The starting design is an antibody Fv, modelled against helices and loops of a DinB superfamily protein from Bacteroidota.

Target: MKRPALERLAQILHQVPAQLSAFSSEEWNTPYGPGKWNKKQVIGHLIDSAVNNHQRFVRIQFEDTPVIRYAQEEWNQYSYHRLQNERLLLQTWIAHNTFLLALLQQIPEAALERTGIGGEGKPFTLAYIVDDYVDHMEHHLKQIL

Starting design: VH: EVQLVESGGGLVQPGKSLKLSCEASGFTFNVAAMHWVRQAPGRGLESVAYISPFGDKSKYADAVKGRFTVSRDNAKNLLFLQMNILKSEDTAMYYCARRGNNRDYWGQGTMVTVSS VL: DIQMTQSPSSLPASLGDRVTINCQASQDIRNRVNWYQQKPGKAPKLLIYYANRLVDGVPSRFSGSGSGRDSSFTISSLESEDIGSYYCQQDFSLLRTFGPGTKLEIK

Folding the sequences together gives this model.
């Protein structure tokens, strides 16, 4: 069974940490554009995404089409990502996604066709949710690298 | 409650075509992967086809590849099996089945007899 | 396709017997094996899923085990209503495949 999204996630975890570690504290605190987040807020958002999608990756396998969504802006605001140390943010993001990669590699093909509901009552397969998770991560990383 | 009702079976000559339907109720159809399973008289169960919840992925048993097509109409809660180039070996009771979380649901079946 | 084999094909047994049916997959399917009971003229009924989990309402005399390629199904004390055919089935892949079945008969 080929899983291109997991290959992409593995490659991100192999390459991106060094690129992020190379930025100065000042660079971590500088927004990537007017009215945009800084790197702390972006990585923190990716941690929020990891936490909330971890629920989807596990619960979809044993619940019948669970509703799992979160208020992304409130999570970002009340997690205080701008006030966190950038090394802690980076270490958390790396560790959690390393764990998620191992978890996702174990999911059998039949489980990937199970469904969950996000946003506006629209169902998606677990396979789609995994692909979308990695797509979302790539999108945000492009903004700050 | 969950109900699956197959229809469209009957007697048909070899080489001809037949289309089976399965009407689903009692659950949200468009989030469920669906299966066709058949059983020849006096024989065991044999999976025929799989279709994903949104209809974008299908799988077939080797014995029917290229001859059978599974499809679904999620707006009407219908599952279909188009059977072309029928052979005597296709004679069987045909069931539609739904994979639930912790149980399966099966219809009563519809009999297809391929004989000259 | 993942091939499933099953033994024995026919199993005569007495009431109260402990009976065991074995199933083997052509590849590692982890614990993704299910067991079905079929009465004559009826659709199959799922008894056990993911090797060892009983469907709600299934009597506790039914049990299963398995990992990798090998699995088994056991009735601890056979009752008259247990007559029928039994099938293992893998659900590791999208197209699920069945074993050839075991016909359980009271002798």
């Amino acid at each position: 069974m080929k899983r291109p999204a997991l290959e992409r996630l593995a490659q991100i975890l192999h390459q991106v940490p060094a690129q992020l570690s190379a930025f100065s504290s000042e660079e971590w605190n500088t927004p990537y554009g007017p009215g945009k987040w800084n790197k702390k807020q972006v990585i923190g958002h990716l941690i929020d995404s990891a936490v909330n999608n971890h629920q989807r990756f596990v619960r979809i396998q044993f619940e019948d089409t669970p509703v799992i969504r979160y208020a992304q802006e409130e999570w970002n605001q009340y997690s205080y990502h701008r006030l966190q140390n950038e090394r802690l943010l980076l270490q958390t993001w790396i560790a959690h996604n390393t764990f998620l990669l191992a978890l996702l590699q174990q999911i059998p093909e039949a489980a990937l066709e199970r469904t969950g509901i996000g946003g506006e009552g629209k169902p998606f397969t677990l396979a789609y949710i995994v692909d979308d998770y990695v797509d979302h991560m790539e999108h945000h990383l492009k903004q700050i690298l | 409650e969950v109900q699956l009702v197959e229809s469209g079976g009957g007697l048909v000559q070899p080489g001809k075509s037949l289309k089976l339907s399965c009407e689903a109720s009692g659950f949200t159809f468009n989030v469920a992967a669906m299966h066709w399973v058949r059983q020849a008289p006096g024989r065991g169960l044999e999976s025929v086809a799989y279709i994903s919840p949104f209809g974008d992925k299908s799988k077939y048993a080797d014995a029917v590849k290229g001859r059978f097509t599974v499809s679904r109409d999620n707006a009407k809660n219908l599952l279909f099996l188009q059977m072309n180039i029928l052979k005597s070996e296709d004679t069987a009771m045909y069931y539609c089945a739904r994979r639930g979380n912790n149980r399966d649901y099966w219809g009563q079946g519809t009999m297809v007899t391929v004989s000259s | 396709d993942i091939q499933m084999t099953q033994s024995p094909s026919s199993l005569p047994a007495s009431l109260g017997d402990r009976v065991t049916i074995n199933c083997q997959a052509s590849q590692d399917i982890r614990n993704r094996v299910n067991w079905y009971q079929q009465k004559p003229g009826k659709a199959p009924k799922l008894l056990i899923y993911y090797a060892n989990r009983l469907v709600d309402g299934v009597p506790s005399r039914f049990s299963g085990s398995g990992s990798g390629r090998d699995s088994s199904f056991t009735i601890s004390s056979l009752e008259s209503e247990d007559i029928g055919s039994y099938y293992c089935q893998q659900d590791f892949s999208l197209l699920r495949t069945f074993g050839p079945g075991t016909k359980l008969e009271i002798k």

Numbering is sequential along each chain. Heavy-chain V31, P53 and F54 cover a target patch formed by T65, T115 and P123 to T125. Heavy-chain Y50 and K57 engage target E113, and N101 reaches F62, D64 and R114. The light chain meets target Q106, P108, E109, A110 and E113. All structures and binding effects here are computed, not measured, and may be mistaken.

Problem: Round 1 mutates light-chain F to W at position 92, where F lies against target P108 and its backbone hydrogen-bonds to A110. Is the variant predicted to bind worse than the starting design?

Solution: No, better, and it becomes the baseline. W keeps both contacts, though heavy-chain N101 loses a hydrogen bond to target R114. The broader ring may cover the proline more fully.

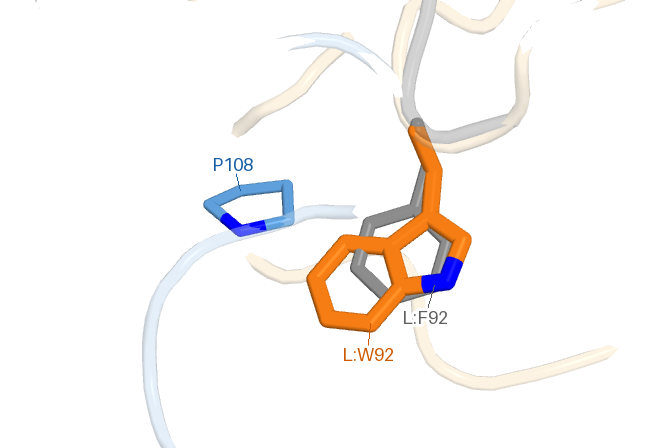
Light-chain F to W at position 92 beside target P108, with the old side chain gray, the new one orange and the target blue. In every panel, a dashed line is a polar contact in that particular model; a bond that most other predictions lack is treated as absent in the text.

Problem: Round 2 mutates heavy-chain N to S at position 30 and A to Y at position 32. Neither original residue holds a steady target contact. Is this a weaker or stronger predicted partner?

Solution: Stronger, it appears, and both mutations are kept. S30 stays free and Y32 grazes target D64. Heavy-chain N101 regains its bond to R114 and trades the backbone of F62 for that of Q61. That adjustment may help, but neither mutation can be credited alone.

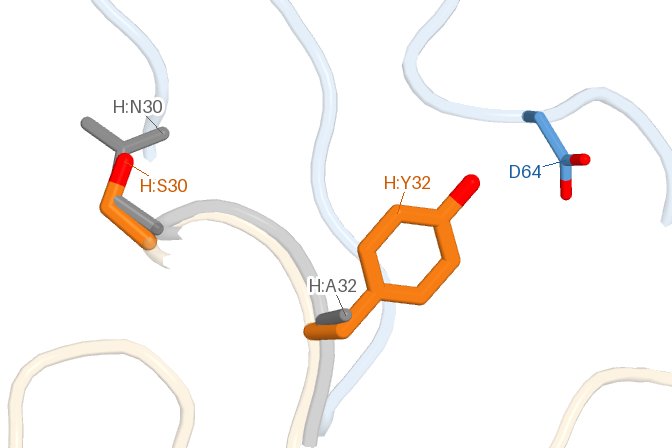
Heavy-chain N to S at position 30 and A to Y at position 32, with target D64.

Problem: Round 3 mutates heavy-chain R to L at position 99, in CDR-H3, where R has no lasting target contact. Does this weaken or strengthen the modelled association?

Solution: It strengthens it, and L joins the baseline. L makes no steady contact either, so the contacts leave the gain unexplained.

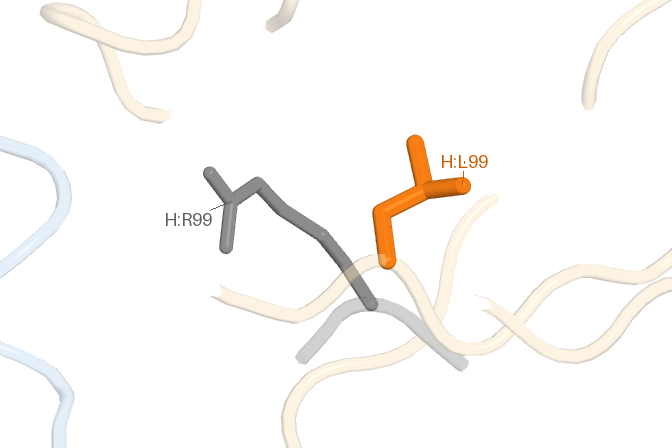
Heavy-chain R to L at position 99, with no target residue near enough to draw.

Problem: Round 4 mutates heavy-chain F to I at position 54, in CDR-H2, where F rests on target P123, F124 and T125. Is predicted complex formation favoured or disfavoured?

Solution: Strongly disfavoured, so F stays. I holds none of those contacts. Both are hydrophobic, but the shorter, branched side chain probably cannot span this loop as a flat ring does.

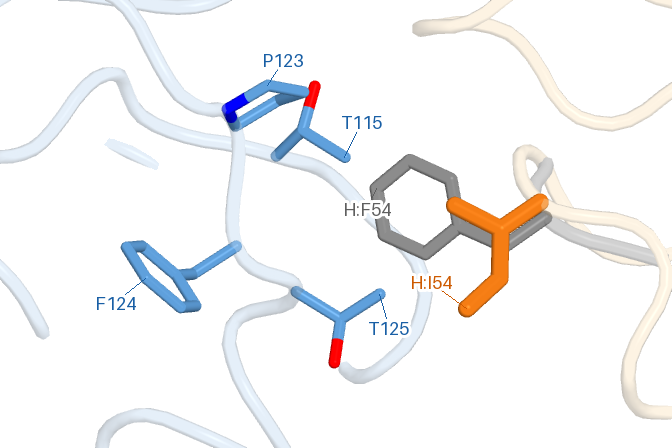
Heavy-chain F to I at position 54, with target T115, P123, F124 and T125.

Problem: Round 5 mutates heavy-chain Y to I at position 32 and K to R at position 59. Y brushes target D64, while K has no steady partner. Is the variant a poorer predicted binder than the baseline?

Solution: No, about equivalent, and neither mutation is kept. I32 loses touch, R59 forms a salt bridge with target E109, and heavy-chain K57 settles against E113. Heavy-chain D56 also comes near E113, and repulsion between these acids may offset the new bridge.

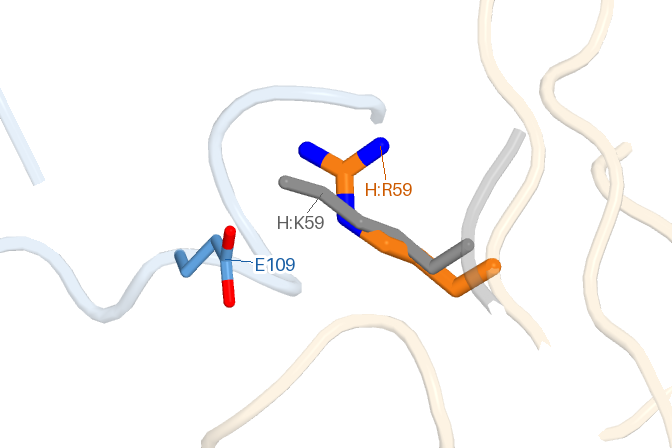
Heavy-chain K to R at position 59, with target E109.

Problem: Round 6 mutates light-chain R to I at position 32, where R leans on target P108. Is the variant predicted to bind worse?

Solution: No, about equally, and the baseline stands. I also lies against P108, suggesting that this contact needs no charge. Heavy-chain P53 gains contact with target T125, while N101 loses its bond to Q61.

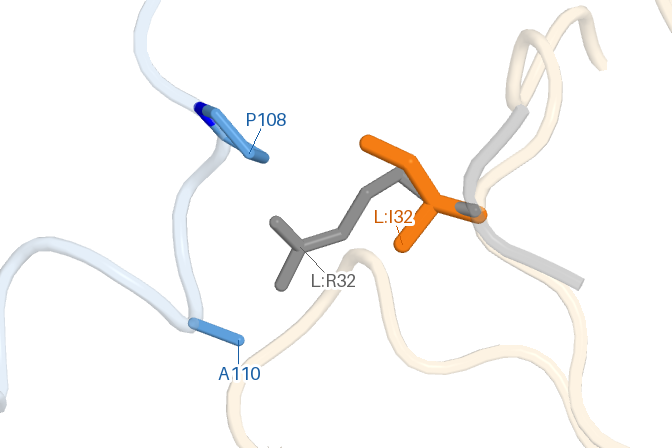
Light-chain R to I at position 32, with target P108 and A110.

Problem: Round 7 mutates heavy-chain Y to W at position 32, at the edge of target D64, and light-chain R to G at position 32, against P108. Is this a weaker or stronger predicted partner?

Solution: Apparently neither, so both are set aside. W presses more fully on D64, while G gives up P108. The effects may cancel, or both may be small.

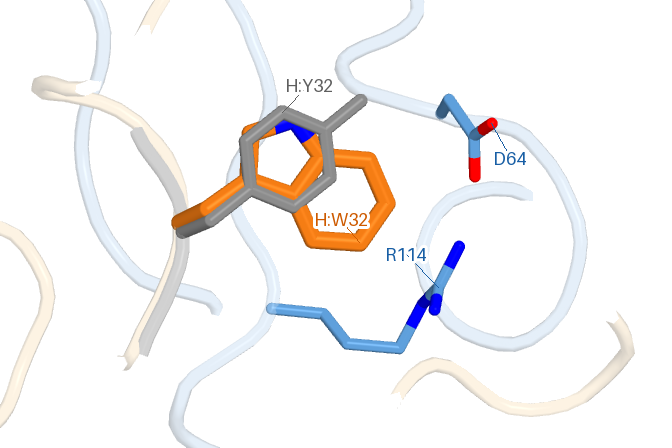
Heavy-chain Y to W at position 32, with target D64 and R114.

Problem: Round 8 mutates heavy-chain S to D at position 52 and light-chain R to N at position 96. S just reaches target E113, and R skims A110. Does this weaken or strengthen the modelled association?

Solution: It weakens it greatly, and both are discarded. The variant cannot be placed reliably on the target. Adding an acid near E113 while removing a positive charge is plausibly unfavourable, though the two effects are not separated.

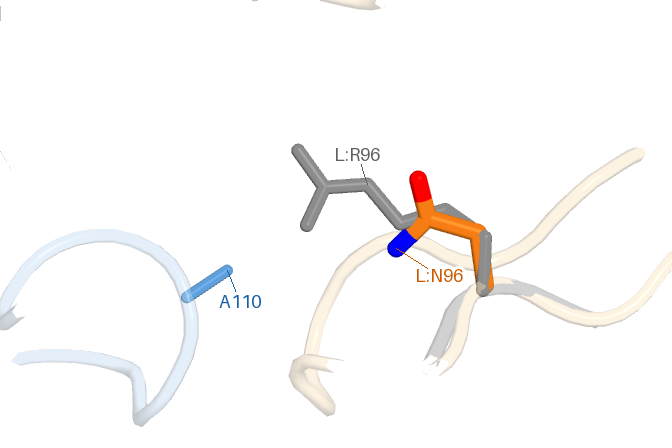
Light-chain R to N at position 96, with target A110, the variant laid onto the earlier design's pose.

Problem: Round 9 mutates heavy-chain N to T at position 101 and light-chain R to H at position 32. N hydrogen-bonds to the backbone of target Q61, and R contacts P108. Is predicted complex formation favoured or disfavoured?

Solution: Disfavoured, and neither is kept. T bonds to both Q61 and R114, and heavy-chain R98 gains a salt bridge with D64, while H only grazes P108. Since even G was tolerated at that light-chain position, albeit with another mutation, these contacts offer no clear explanation.

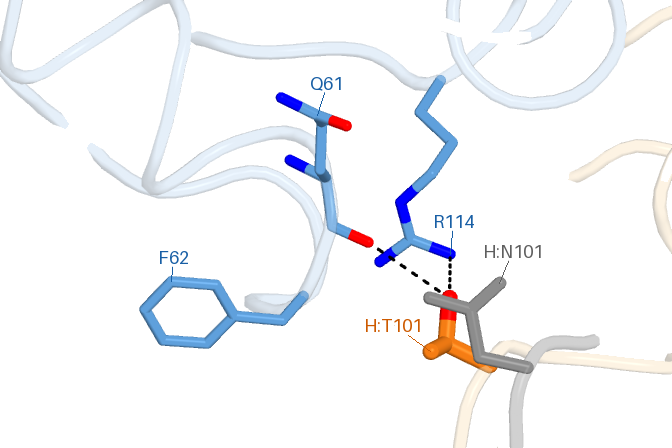
Heavy-chain N to T at position 101, with target Q61, F62 and R114.

Problem: Round 10 mutates light-chain R to Y at position 32, again where R meets target P108. Is the variant a poorer predicted binder?

Solution: No, a better one, and it becomes the baseline. Y sits against P108, while heavy-chain N101 leaves Q61 to bond with D64 and lie against R114. A large aromatic face may suit proline better than the aliphatic I or the smaller, more polar H.

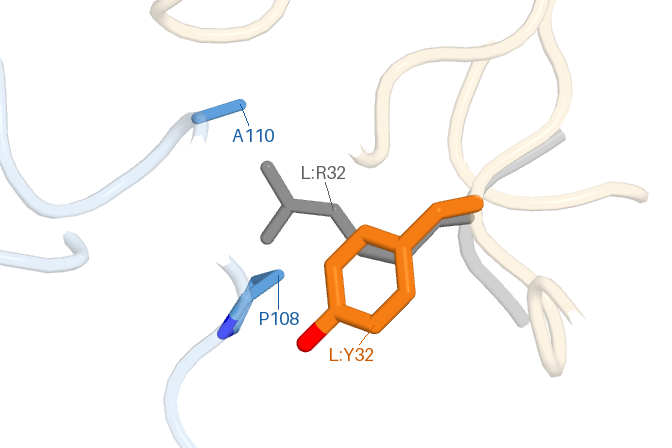
Light-chain R to Y at position 32, with target P108 and A110.

Problem: Round 11 mutates light-chain R to N at position 30, in CDR-L1, where R hydrogen-bonds to both the backbone and side chain of target Q106. Is the variant predicted to bind worse?

Solution: Yes, worse, so R stays. N loses both bonds and makes only glancing contact with Q106. It can donate hydrogen bonds, but probably lacks the reach.

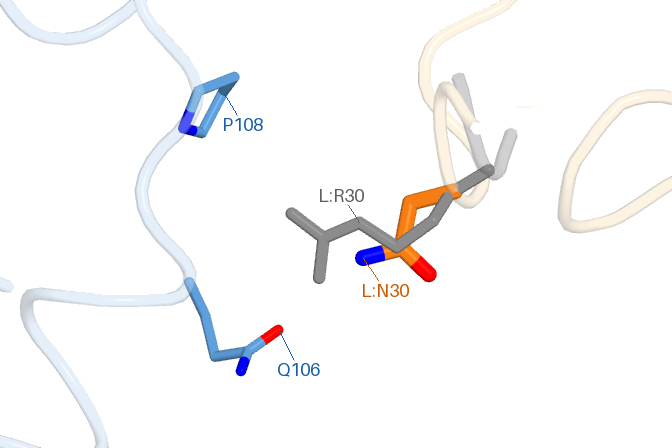
Light-chain R to N at position 30, with target Q106 and P108.

Problem: Round 12 mutates heavy-chain Y to F at position 50 and light-chain R to W at position 30. Y lies against target E113 and hydrogen-bonds to it, while R holds Q106. Is this a weaker or stronger predicted partner?

Solution: Weaker, it appears, and the baseline stands. F still touches E113 but has no hydroxyl to bond with, and W merely brushes Q106. Heavy-chain K57 gains a salt bridge to E113, but light-chain R96 loses one; heavy-chain A33 releases E113 and N101 its bond to D64. Lost polar contacts at either site could be responsible.

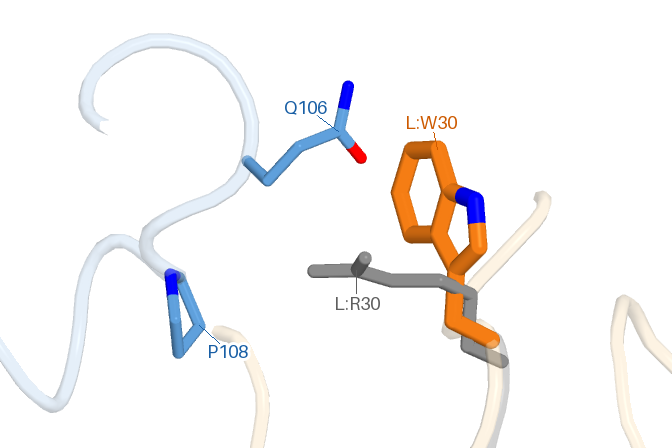
Light-chain R to W at position 30, with target Q106 and P108.

Problem: Round 13 mutates light-chain R to K at position 96, in CDR-L3, where the baseline's R forms a salt bridge with target E113. Does this weaken or strengthen the modelled association?

Solution: It weakens it, so R remains. K only skims A110, heavy-chain Y50 loses its bond to E113, and light-chain R30 loses one to Q106. Charge alone seems insufficient: the reach and forked tip of R probably matter.

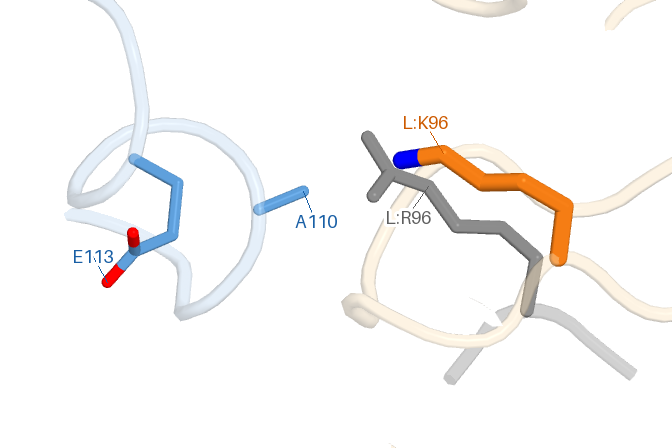
Light-chain R to K at position 96, with target A110 and E113.

Problem: Round 14 mutates light-chain R to M at position 30 and D to Q at position 91. R bonds to target Q106, and D lightly touches A110. Is predicted complex formation favoured or disfavoured?

Solution: Strongly disfavoured, and both are dropped. No dependable binding arrangement emerges. The M side chain cannot donate the bonds that R does, but replacing D91 may also contribute.

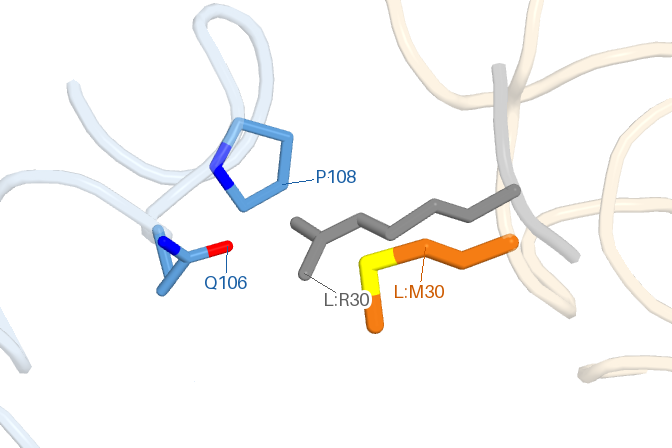
Light-chain R to M at position 30, with target Q106 and P108.

The best design is the round 10 baseline, with a confidently modelled interface and far better predicted binding than the start. It carries heavy-chain S30, Y32 and L99, and light-chain Y32 and W92.

Final design: VH: EVQLVESGGGLVQPGKSLKLSCEASGFTFSVYAMHWVRQAPGRGLESVAYISPFGDKSKYADAVKGRFTVSRDNAKNLLFLQMNILKSEDTAMYYCARLGNNRDYWGQGTMVTVSS VL: DIQMTQSPSSLPASLGDRVTINCQASQDIRNYVNWYQQKPGKAPKLLIYYANRLVDGVPSRFSGSGSGRDSSFTISSLESEDIGSYYCQQDWSLLRTFGPGTKLEIK

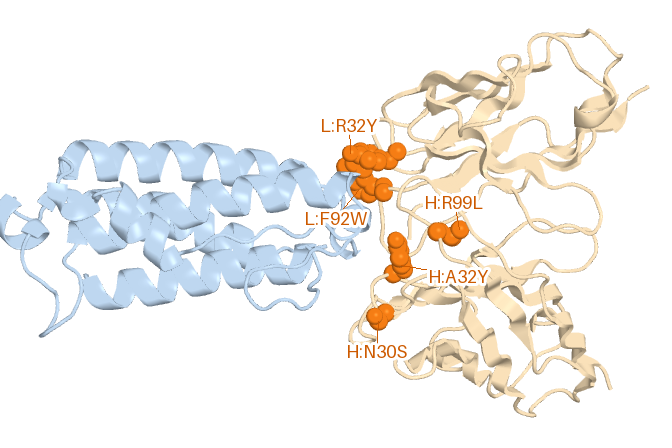
The whole final complex, with the target pale blue, the binder pale orange and the changed side chains as orange spheres.

For this target, the predictions favour large aromatic rings against its prolines: light-chain Y32 and W92 on P108, and heavy-chain F54 on the P123 to T125 loop. They favour long or well-placed hydrogen-bond donors at its polar sites: light-chain R30 for Q106, and light-chain R96 with heavy-chain Y50 for E113. Heavy-chain V31 and P53 around target T115, N101 at D64 and R114, and light-chain L94 at E109 complete the modelled interface. L is preferred to R at heavy-chain position 99, without direct contact.

The predictions argue against replacing the ring at heavy-chain position 54 with a branched side chain, or swapping out either light-chain R30 or R96, even for K at 96. More tentatively, since the evidence comes from paired mutations, they discourage removing the hydroxyl of heavy-chain Y50 or placing an acid near target E113.